# Antibody Fv mutants against MrfJ

Target, the bacterial protein MrfJ: METEYIYFCVGTRIKEKRKYLGLSIVRLAEDMGITQQQFNRYERGTSRISIHYLMYLAEMFHVPVDYFFDQE

Starting Fv, with each chain numbered sequentially: VH: EVQLVQSGAEVKKPGSSVKVSCKASGGTISNHIISWVRQAPGQGLEWMGGILPILGIINYAQKFQGRVTITADESTSTAYMELSSLRSEDTAVYYCARGGPYTLNLESWGQGTLVTVSS VL: NFMLTQPHSVSESPGKTVTISCTRSSGDIGIPFVYWYQQRPGSAPTTVIYRNTERPSGVPDRFSGSIDSSSNSASLTISGLKTEDEADYYCQSSDLPAREEVFGGGTKLTVL

The predicted pose of the binder on its target:
């Protein structure tokens, strides 16, 4: 699996779950200590998300980490 | 209930390298963060780095950047930590720990591997 | 980067209550979550509190965690102390921008 494709899939799942939960980029980015622009890059998969940020989102979204790479 | 079993104690000379293994049984490592934490005698816990094997993402603590290599073999459910250019202050018990599926915490810990660095 | 500061030691009699503090040097405590570990001599750590206040299955309800915004600290409280609670206790939280996990210095609990 290509690395860029993996981060695109992860970012797509982040965006889907965030929108499902009604969470704003502004609040999540503030909690993470990043800009909204950087959060947006994670959702588009144009920036490689770190373990720490990914697991933080898993905790906040209450999903197992494999949620982010499932293609269902 | 996952169990993490680490390789045995090692005695090393300064300047050498050590590679510690951490085999999971009763569970998988692929979709969990596997962290390495060390504890020098009489001291506290110190995080060295971690890996999320399914994505191949690795993060190292800045203190160990350049000396530590963390890898995983999903087919054997085994994680590895290699520390190079060993010094006497690297004498410690080295733990692997598996995070929970939802949390950053270290839910399951290996038994620890004593690495002694002596001249 | 931030530090988590714990008292070096605390002691209390069986049946009493003890509180172990964990003060964060910069940024707000509890975001990301604070975790607490118990380490008995010669053993690996085990989790006693996760996500600031939650107990894993099998941890007695006499263990509790709390967050105090005004002092920027987390606390582990152990009521009804038993001699088996004698251990080292560590708090931990993530430094997301630094991509590191931060542990407190540890607190040795003695049950007299």

All structures and binding effects described here are computed predictions, not experimental findings.

## H:L104F

In the starting design, the first template, H:L104 lies against target residues M55 and E59, and its backbone hydrogen-bonds to E59. (H: and L: mark the heavy and light chains; target residues have no prefix.) Does H:L104F weaken or strengthen the association?

Result: Neither, by prediction, so the template stays. Phenylalanine keeps M55 and exchanges E59 for I51 and H52, while the L:E100 backbone gains a hydrogen bond to H52. Gains and losses may cancel.

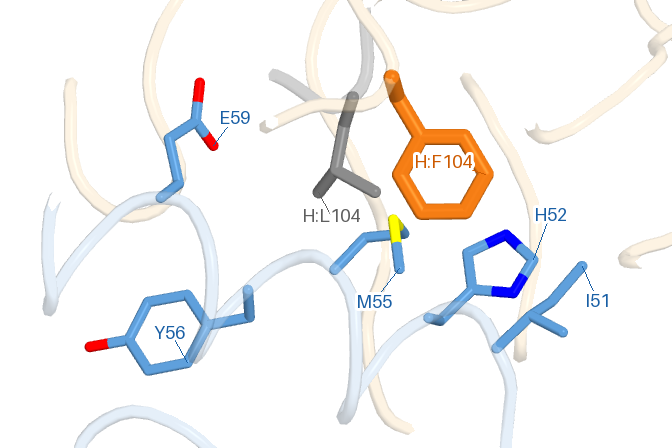
H:L104F with the old side chain gray, the new one orange, and target residues I51, H52, M55, Y56 and E59 blue. Each close-up shows one of several predicted models, with close polar atoms joined by dashes; the text counts only contacts that most of the models share.

## H:L55Y

H:L55, in CDR-H2, rests on I6 and F69. How does H:L55Y change affinity?

Result: Predicted affinity is about unchanged, and leucine stays. Tyrosine meets the same hydrophobic pair, apparently gaining little from its ring or hydroxyl.

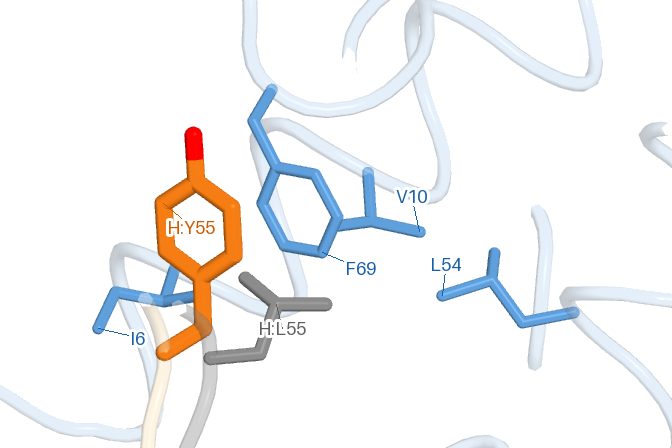
H:L55Y beside target residues I6, V10, L54 and F69.

## L:L96F

L:L96, in CDR-L3, nestles among M32, H52, Y53 and Y56. Is binding with L:L96F tighter, looser or the same?

Result: Looser, as modelled, and the mutation is dropped. The mutant cannot be placed reliably, so its contacts are unknown. A rigid ring may fit poorly where leucine sits.

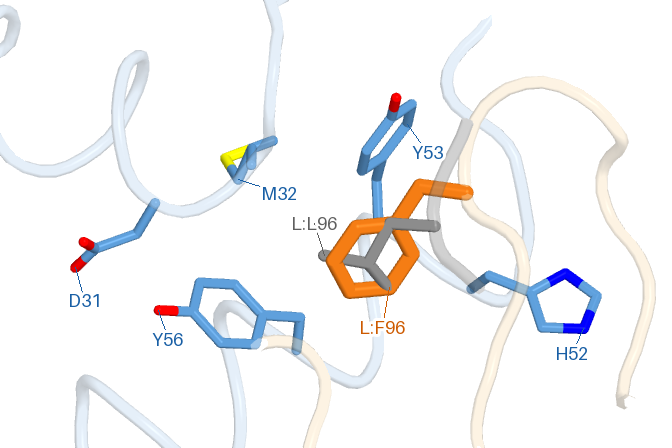
L:L96F with target residues M32, H52, Y53 and Y56.

## L:R99S

L:R99, in CDR-L3, leans on S50. If built, would L:R99S beat the template at binding?

Result: It is expected to, and becomes the template. Serine only grazes S50 and H52, so the benefit may come from removing arginine's bulk or positive charge.

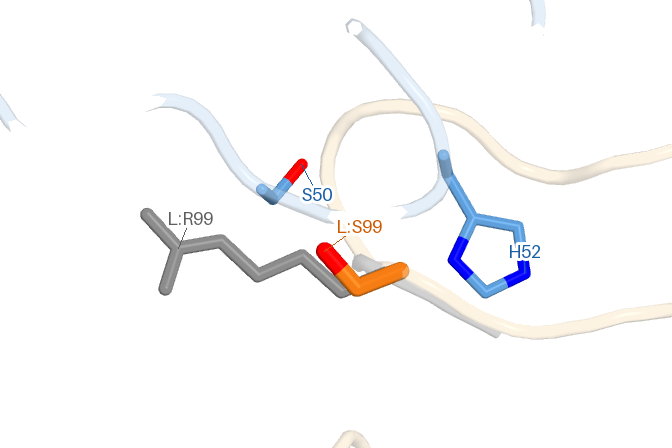
L:R99S near target residues S50 and H52.

## H:I58L and L:S99T

H:I58, in CDR-H2, brushes I51, and L:S99 brushes S50 and H52. Do H:I58L and L:S99T damage the interface?

Result: No, predicted binding holds, and the template is unchanged. H:L58 has no consistent target contact, and L:T99 touches as lightly as serine. These conservative swaps seem to alter little that the target meets.

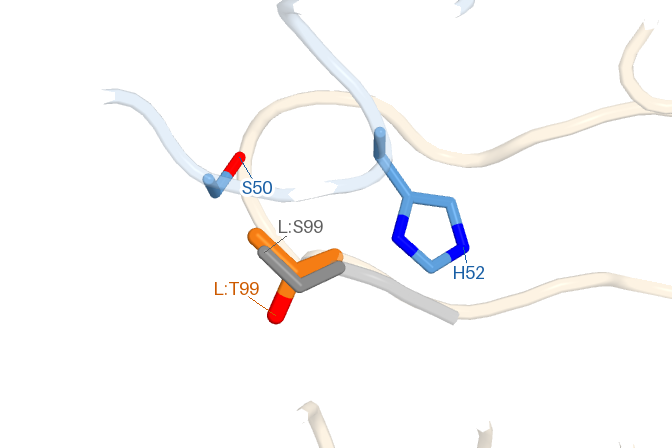
L:S99T near target residues S50 and H52.

## H:G100F, L:I31K and L:R51K

H:G100 (CDR-H3) skims M55, L:I31 (CDR-L1) rests on D31, and L:R51 (CDR-L2) hydrogen-bonds to H62. Do H:G100F, L:I31K and L:R51K together weaken or strengthen the association?

Result: They are predicted to weaken it, and none is kept. H:F100 still only skims M55, L:K31 scarcely reaches D31, and L:K51 brushes E59 and H62 without the hydrogen bond. Lost packing and the loss of arginine's guanidinium group may both contribute.

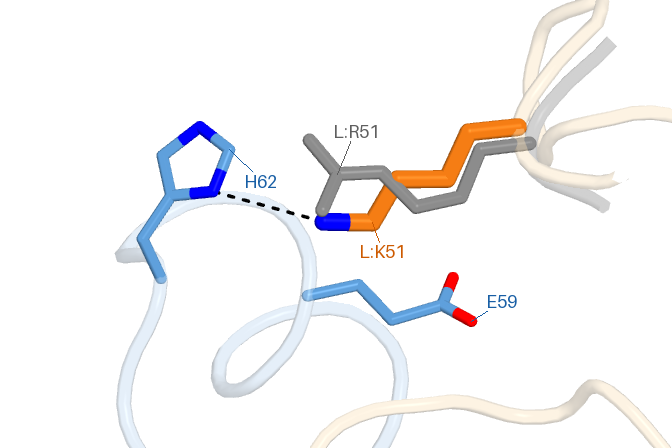
L:R51K with target residues E59 and H62.

## H:L52F, H:T103I and L:L96V

H:L52 (CDR-H2) contacts I51, H:T103 (CDR-H3) contacts E59, and L:L96 meets M32, H52, Y53 and Y56. How do H:L52F, H:T103I and L:L96V change affinity?

Result: They lower computed affinity, so the template stands. H:F52 adds L54, V65 and F69, H:I103 leaves E59 for M55 and V65, and the shorter L:V96 loses H52. CDR-H2 also gains contacts with Y7 and S50, but H:N31, L:I31 and L:P32 lose their packing against D66, D31 and Y56, respectively. These scattered losses may outweigh the added hydrophobic contact, though no single mutation can be blamed.

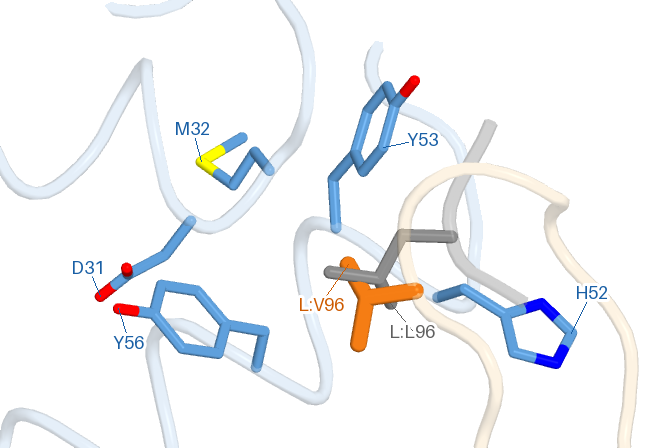
L:L96V among target residues M32, H52, Y53 and Y56.

## H:I33V and L:S94Y

H:I33 (CDR-H1) sits against I51 and M55, while L:S94 (CDR-L3) hardly reaches H52. What is the verdict on H:I33V with L:S94Y: tighter, looser or the same?

Result: Tighter, by prediction, and both enter the template. H:V33 keeps both partners, while L:Y94 presses against H52 and hydrogen-bonds to E59. Tyrosine's reach and valine's smaller size are both plausible contributors, but neither is tested alone.

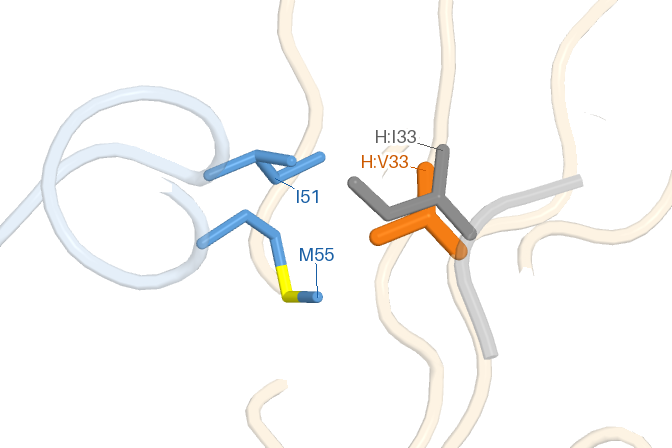
H:I33V against target residues I51 and M55.

## H:I57L, L:Y94S and L:S99N

H:I57 (CDR-H2) contacts Y7 and I51, and L:Y94 engages H52 and E59. In this template, L:S99 hydrogen-bonds to S50 and, through its backbone, to H52. Would a mutant with H:I57L, L:Y94S and L:S99N bind better?

Result: Probably not; the two are predicted to be about even, and the template stays. H:L57 keeps both partners, L:S94 merely grazes H52, and L:N99 bonds only to S50. H:Y102 gains H62, while hydrogen bonds from H:N59 to the I51 backbone and from H:T103 to E59 disappear. The contacts do not explain the tie, which cautions against treating L:Y94 as essential.

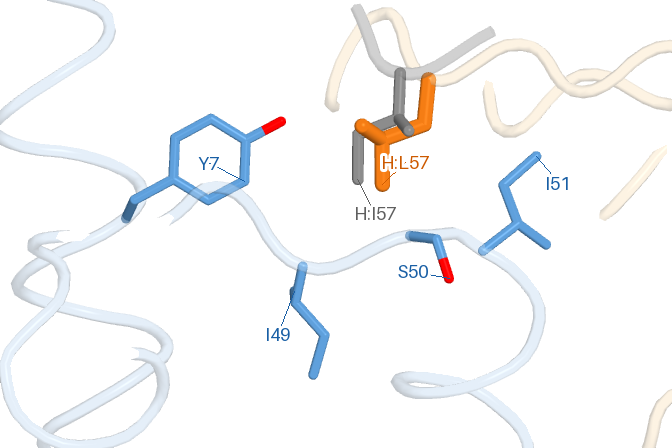
H:I57L with target residues Y7, I49, S50 and I51.

## L:E100K

L:E100, in CDR-L3, makes only glancing contact with H52. Does L:E100K damage the interface?

Result: Yes, predicted binding suffers, and glutamate stays. Lysine touches H52 just as faintly, so contacts offer no explanation. The charge reversal may act through longer-range electrostatics.

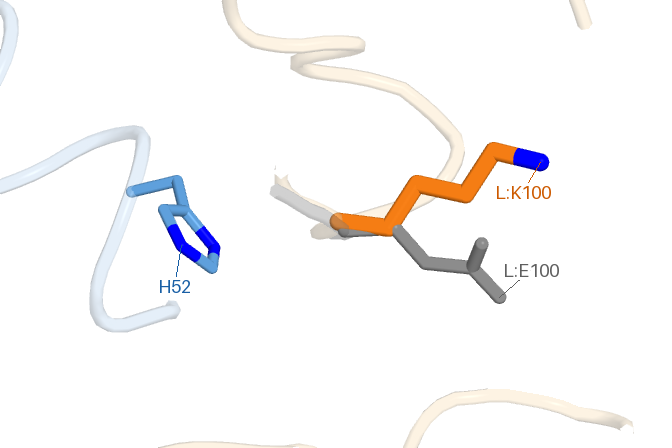
L:E100K near target residue H52.

## H:Y102D

H:Y102, in CDR-H3, lies across V63 and P64. Does H:Y102D weaken or strengthen the association?

Result: It greatly strengthens the modelled association, and the mutant becomes the template. H:D102 gives up that packing and forms a backbone-to-backbone hydrogen bond with E59. H:N59 gains contact with H52 and L:F33 with Y56, while H:I57 loses Y7. Since the new bond uses main-chain atoms, aspartate may help indirectly, by letting the loop settle differently.

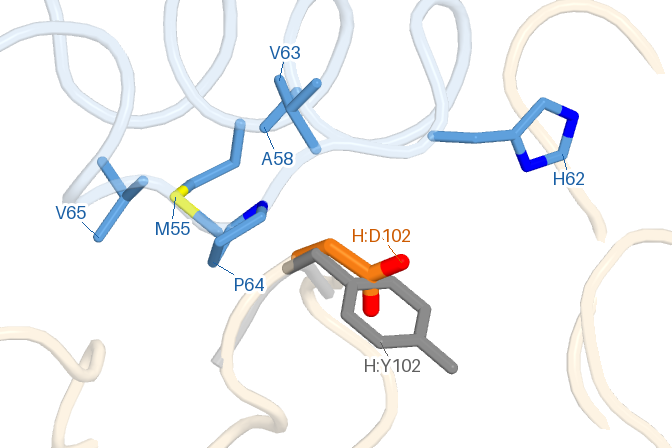
H:Y102D with target residues M55, A58, H62, V63, P64 and V65.

## H:D102V

H:D102 shares a main-chain hydrogen bond with E59. How does H:D102V change affinity?

Result: It sharply lowers predicted affinity, so aspartate remains. Valine lacks that bond and settles on V63 and P64, as tyrosine does. L:S99 gains hydrogen bonds to S50 and H52, but H:N59 loses its packing against H52, and L:Y35 against E59. Hydrophobic contact at this position seems to accompany a less favorable loop arrangement.

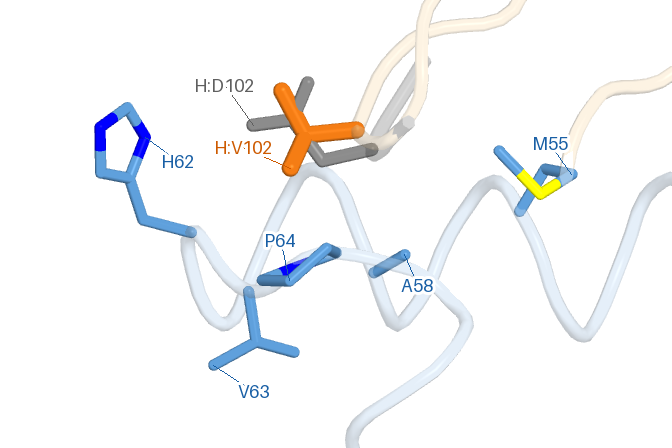
H:D102V with target residues M55, A58, H62, V63 and P64.

## H:V33F and H:L52Q

H:V33 contacts I51 and M55, and H:L52 also meets I51. Is binding with H:V33F and H:L52Q tighter, looser or the same?

Result: Far looser, as computed, and both are dropped. H:F33 keeps I51 but trades M55 for H52, while H:Q52 stays on I51. The H:D102 backbone bond vanishes, as does packing of L:F33 against Y56 and L:Y35 against E59. A bulky ring, a polar amide beside hydrophobic I51, or both may disturb the wider fit.

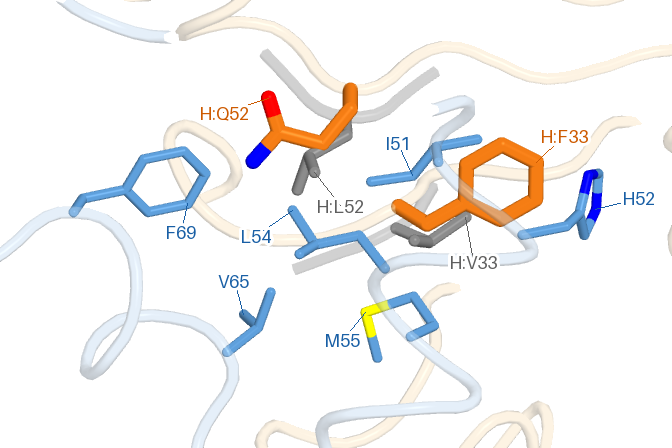
H:V33F and H:L52Q with target residues I51, H52, L54, M55, V65 and F69.

## H:P101M, H:D102K and L:L96G

In CDR-H3, H:P101 and H:D102 bond backbone-to-backbone with V65 and E59, respectively. L:L96 sits among M32, H52, Y53 and Y56. Would H:P101M, H:D102K and L:L96G together beat the template?

Result: No, the mutant is predicted to fall far short and is set aside. The binder shifts on the target. Both backbone bonds go, with H:M101 now against M55 and E59, and H:K102 against E59 and M60. L:G96 only grazes Y42 and R48, H:N31 leaves D66, and framework H:W47 leaves H52. Losing proline's rigidity, reversing a charge and removing leucine's side chain could each contribute.

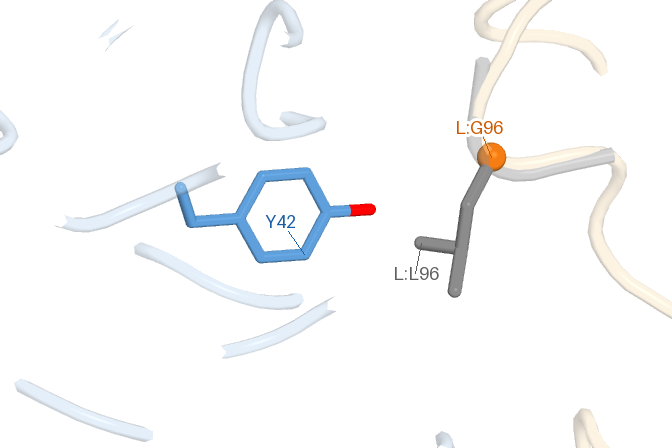
L:L96G with target residue Y42, the old binder laid onto the new pose.

## H:L55I, H:I57L and L:S99Q

H:L55 rests on I6 and F69, H:I57 rests on I51, and L:S99 now only brushes S50 and H52. Do H:L55I, H:I57L and L:S99Q damage the interface?

Result: No, they benefit predicted binding, and all enter the template. H:I55 adds Y7 and H:L57 adds S50. L:Q99 lies along S50, H52 and Y53, hydrogen-bonding to S50 and to the side chain and backbone of H52. H:L52 gains V65, and H:N59 gains I51 and a hydrogen bond to H52. Glutamine's long, neutral amide plausibly suits this polar patch, but its share cannot be separated from the CDR-H2 mutations.

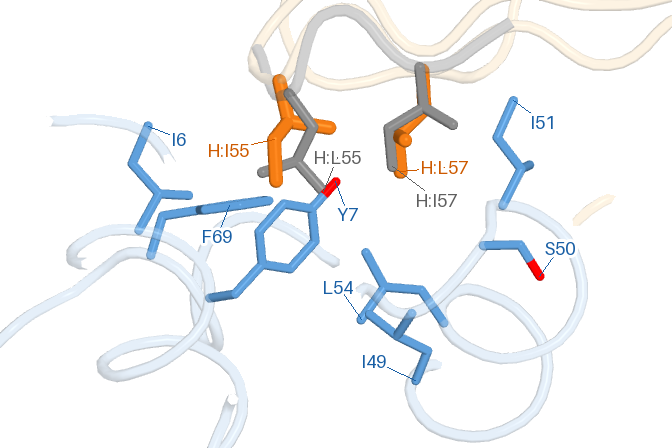
H:L55I and H:I57L with target residues I6, Y7, S50, I51 and F69.

## What the predictions favor

The best design overall carries H:I33V, H:L55I, H:I57L, H:Y102D, L:S94Y and L:R99Q. It is predicted to bind far better than the start, with a confidently modelled interface.

Its sequence: VH: EVQLVQSGAEVKKPGSSVKVSCKASGGTISNHVISWVRQAPGQGLEWMGGILPIIGLINYAQKFQGRVTITADESTSTAYMELSSLRSEDTAVYYCARGGPDTLNLESWGQGTLVTVSS VL: NFMLTQPHSVSESPGKTVTISCTRSSGDIGIPFVYWYQQRPGSAPTTVIYRNTERPSGVPDRFSGSIDSSSNSASLTISGLKTEDEADYYCQSYDLPAQEEVFGGGTKLTVL

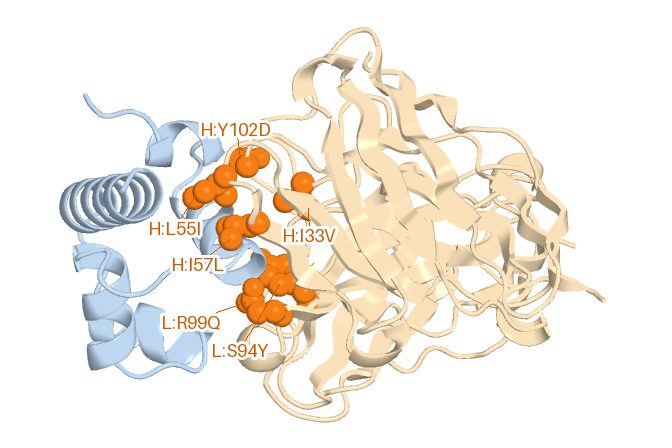
The whole final complex, with the target pale blue, the binder pale orange and side chains that differ from the start as orange spheres.

Over the target's hydrophobic I6, I51, M55, V65 and F69, the predictions favor aliphatic side chains: H:V33, H:L52, H:I54, H:I55, H:L57 and H:L104. Aromatic replacements at H:55 and H:104 bring no clear benefit. The clearest single preference is aspartate over tyrosine or valine at H:102, where CDR-H3 bonds to the target's backbone.

On the light chain, they favor leucine at L:96, glutamate over lysine at L:100, and a neutral polar residue at L:99. Hydrogen-bonding side chains surround H52 (H:N59, L:Q99 and L:E101) and E59 (H:T103 and L:Y35), and L:R51 adds a salt bridge to E59.

The predictions disfavor positive charge at L:99 or L:100 and phenylalanine at L:96. Combined mutants also warn, less specifically, against shrinking L:L96, replacing L:R51, or pairing a bulky residue at H:33 with a polar one at H:52.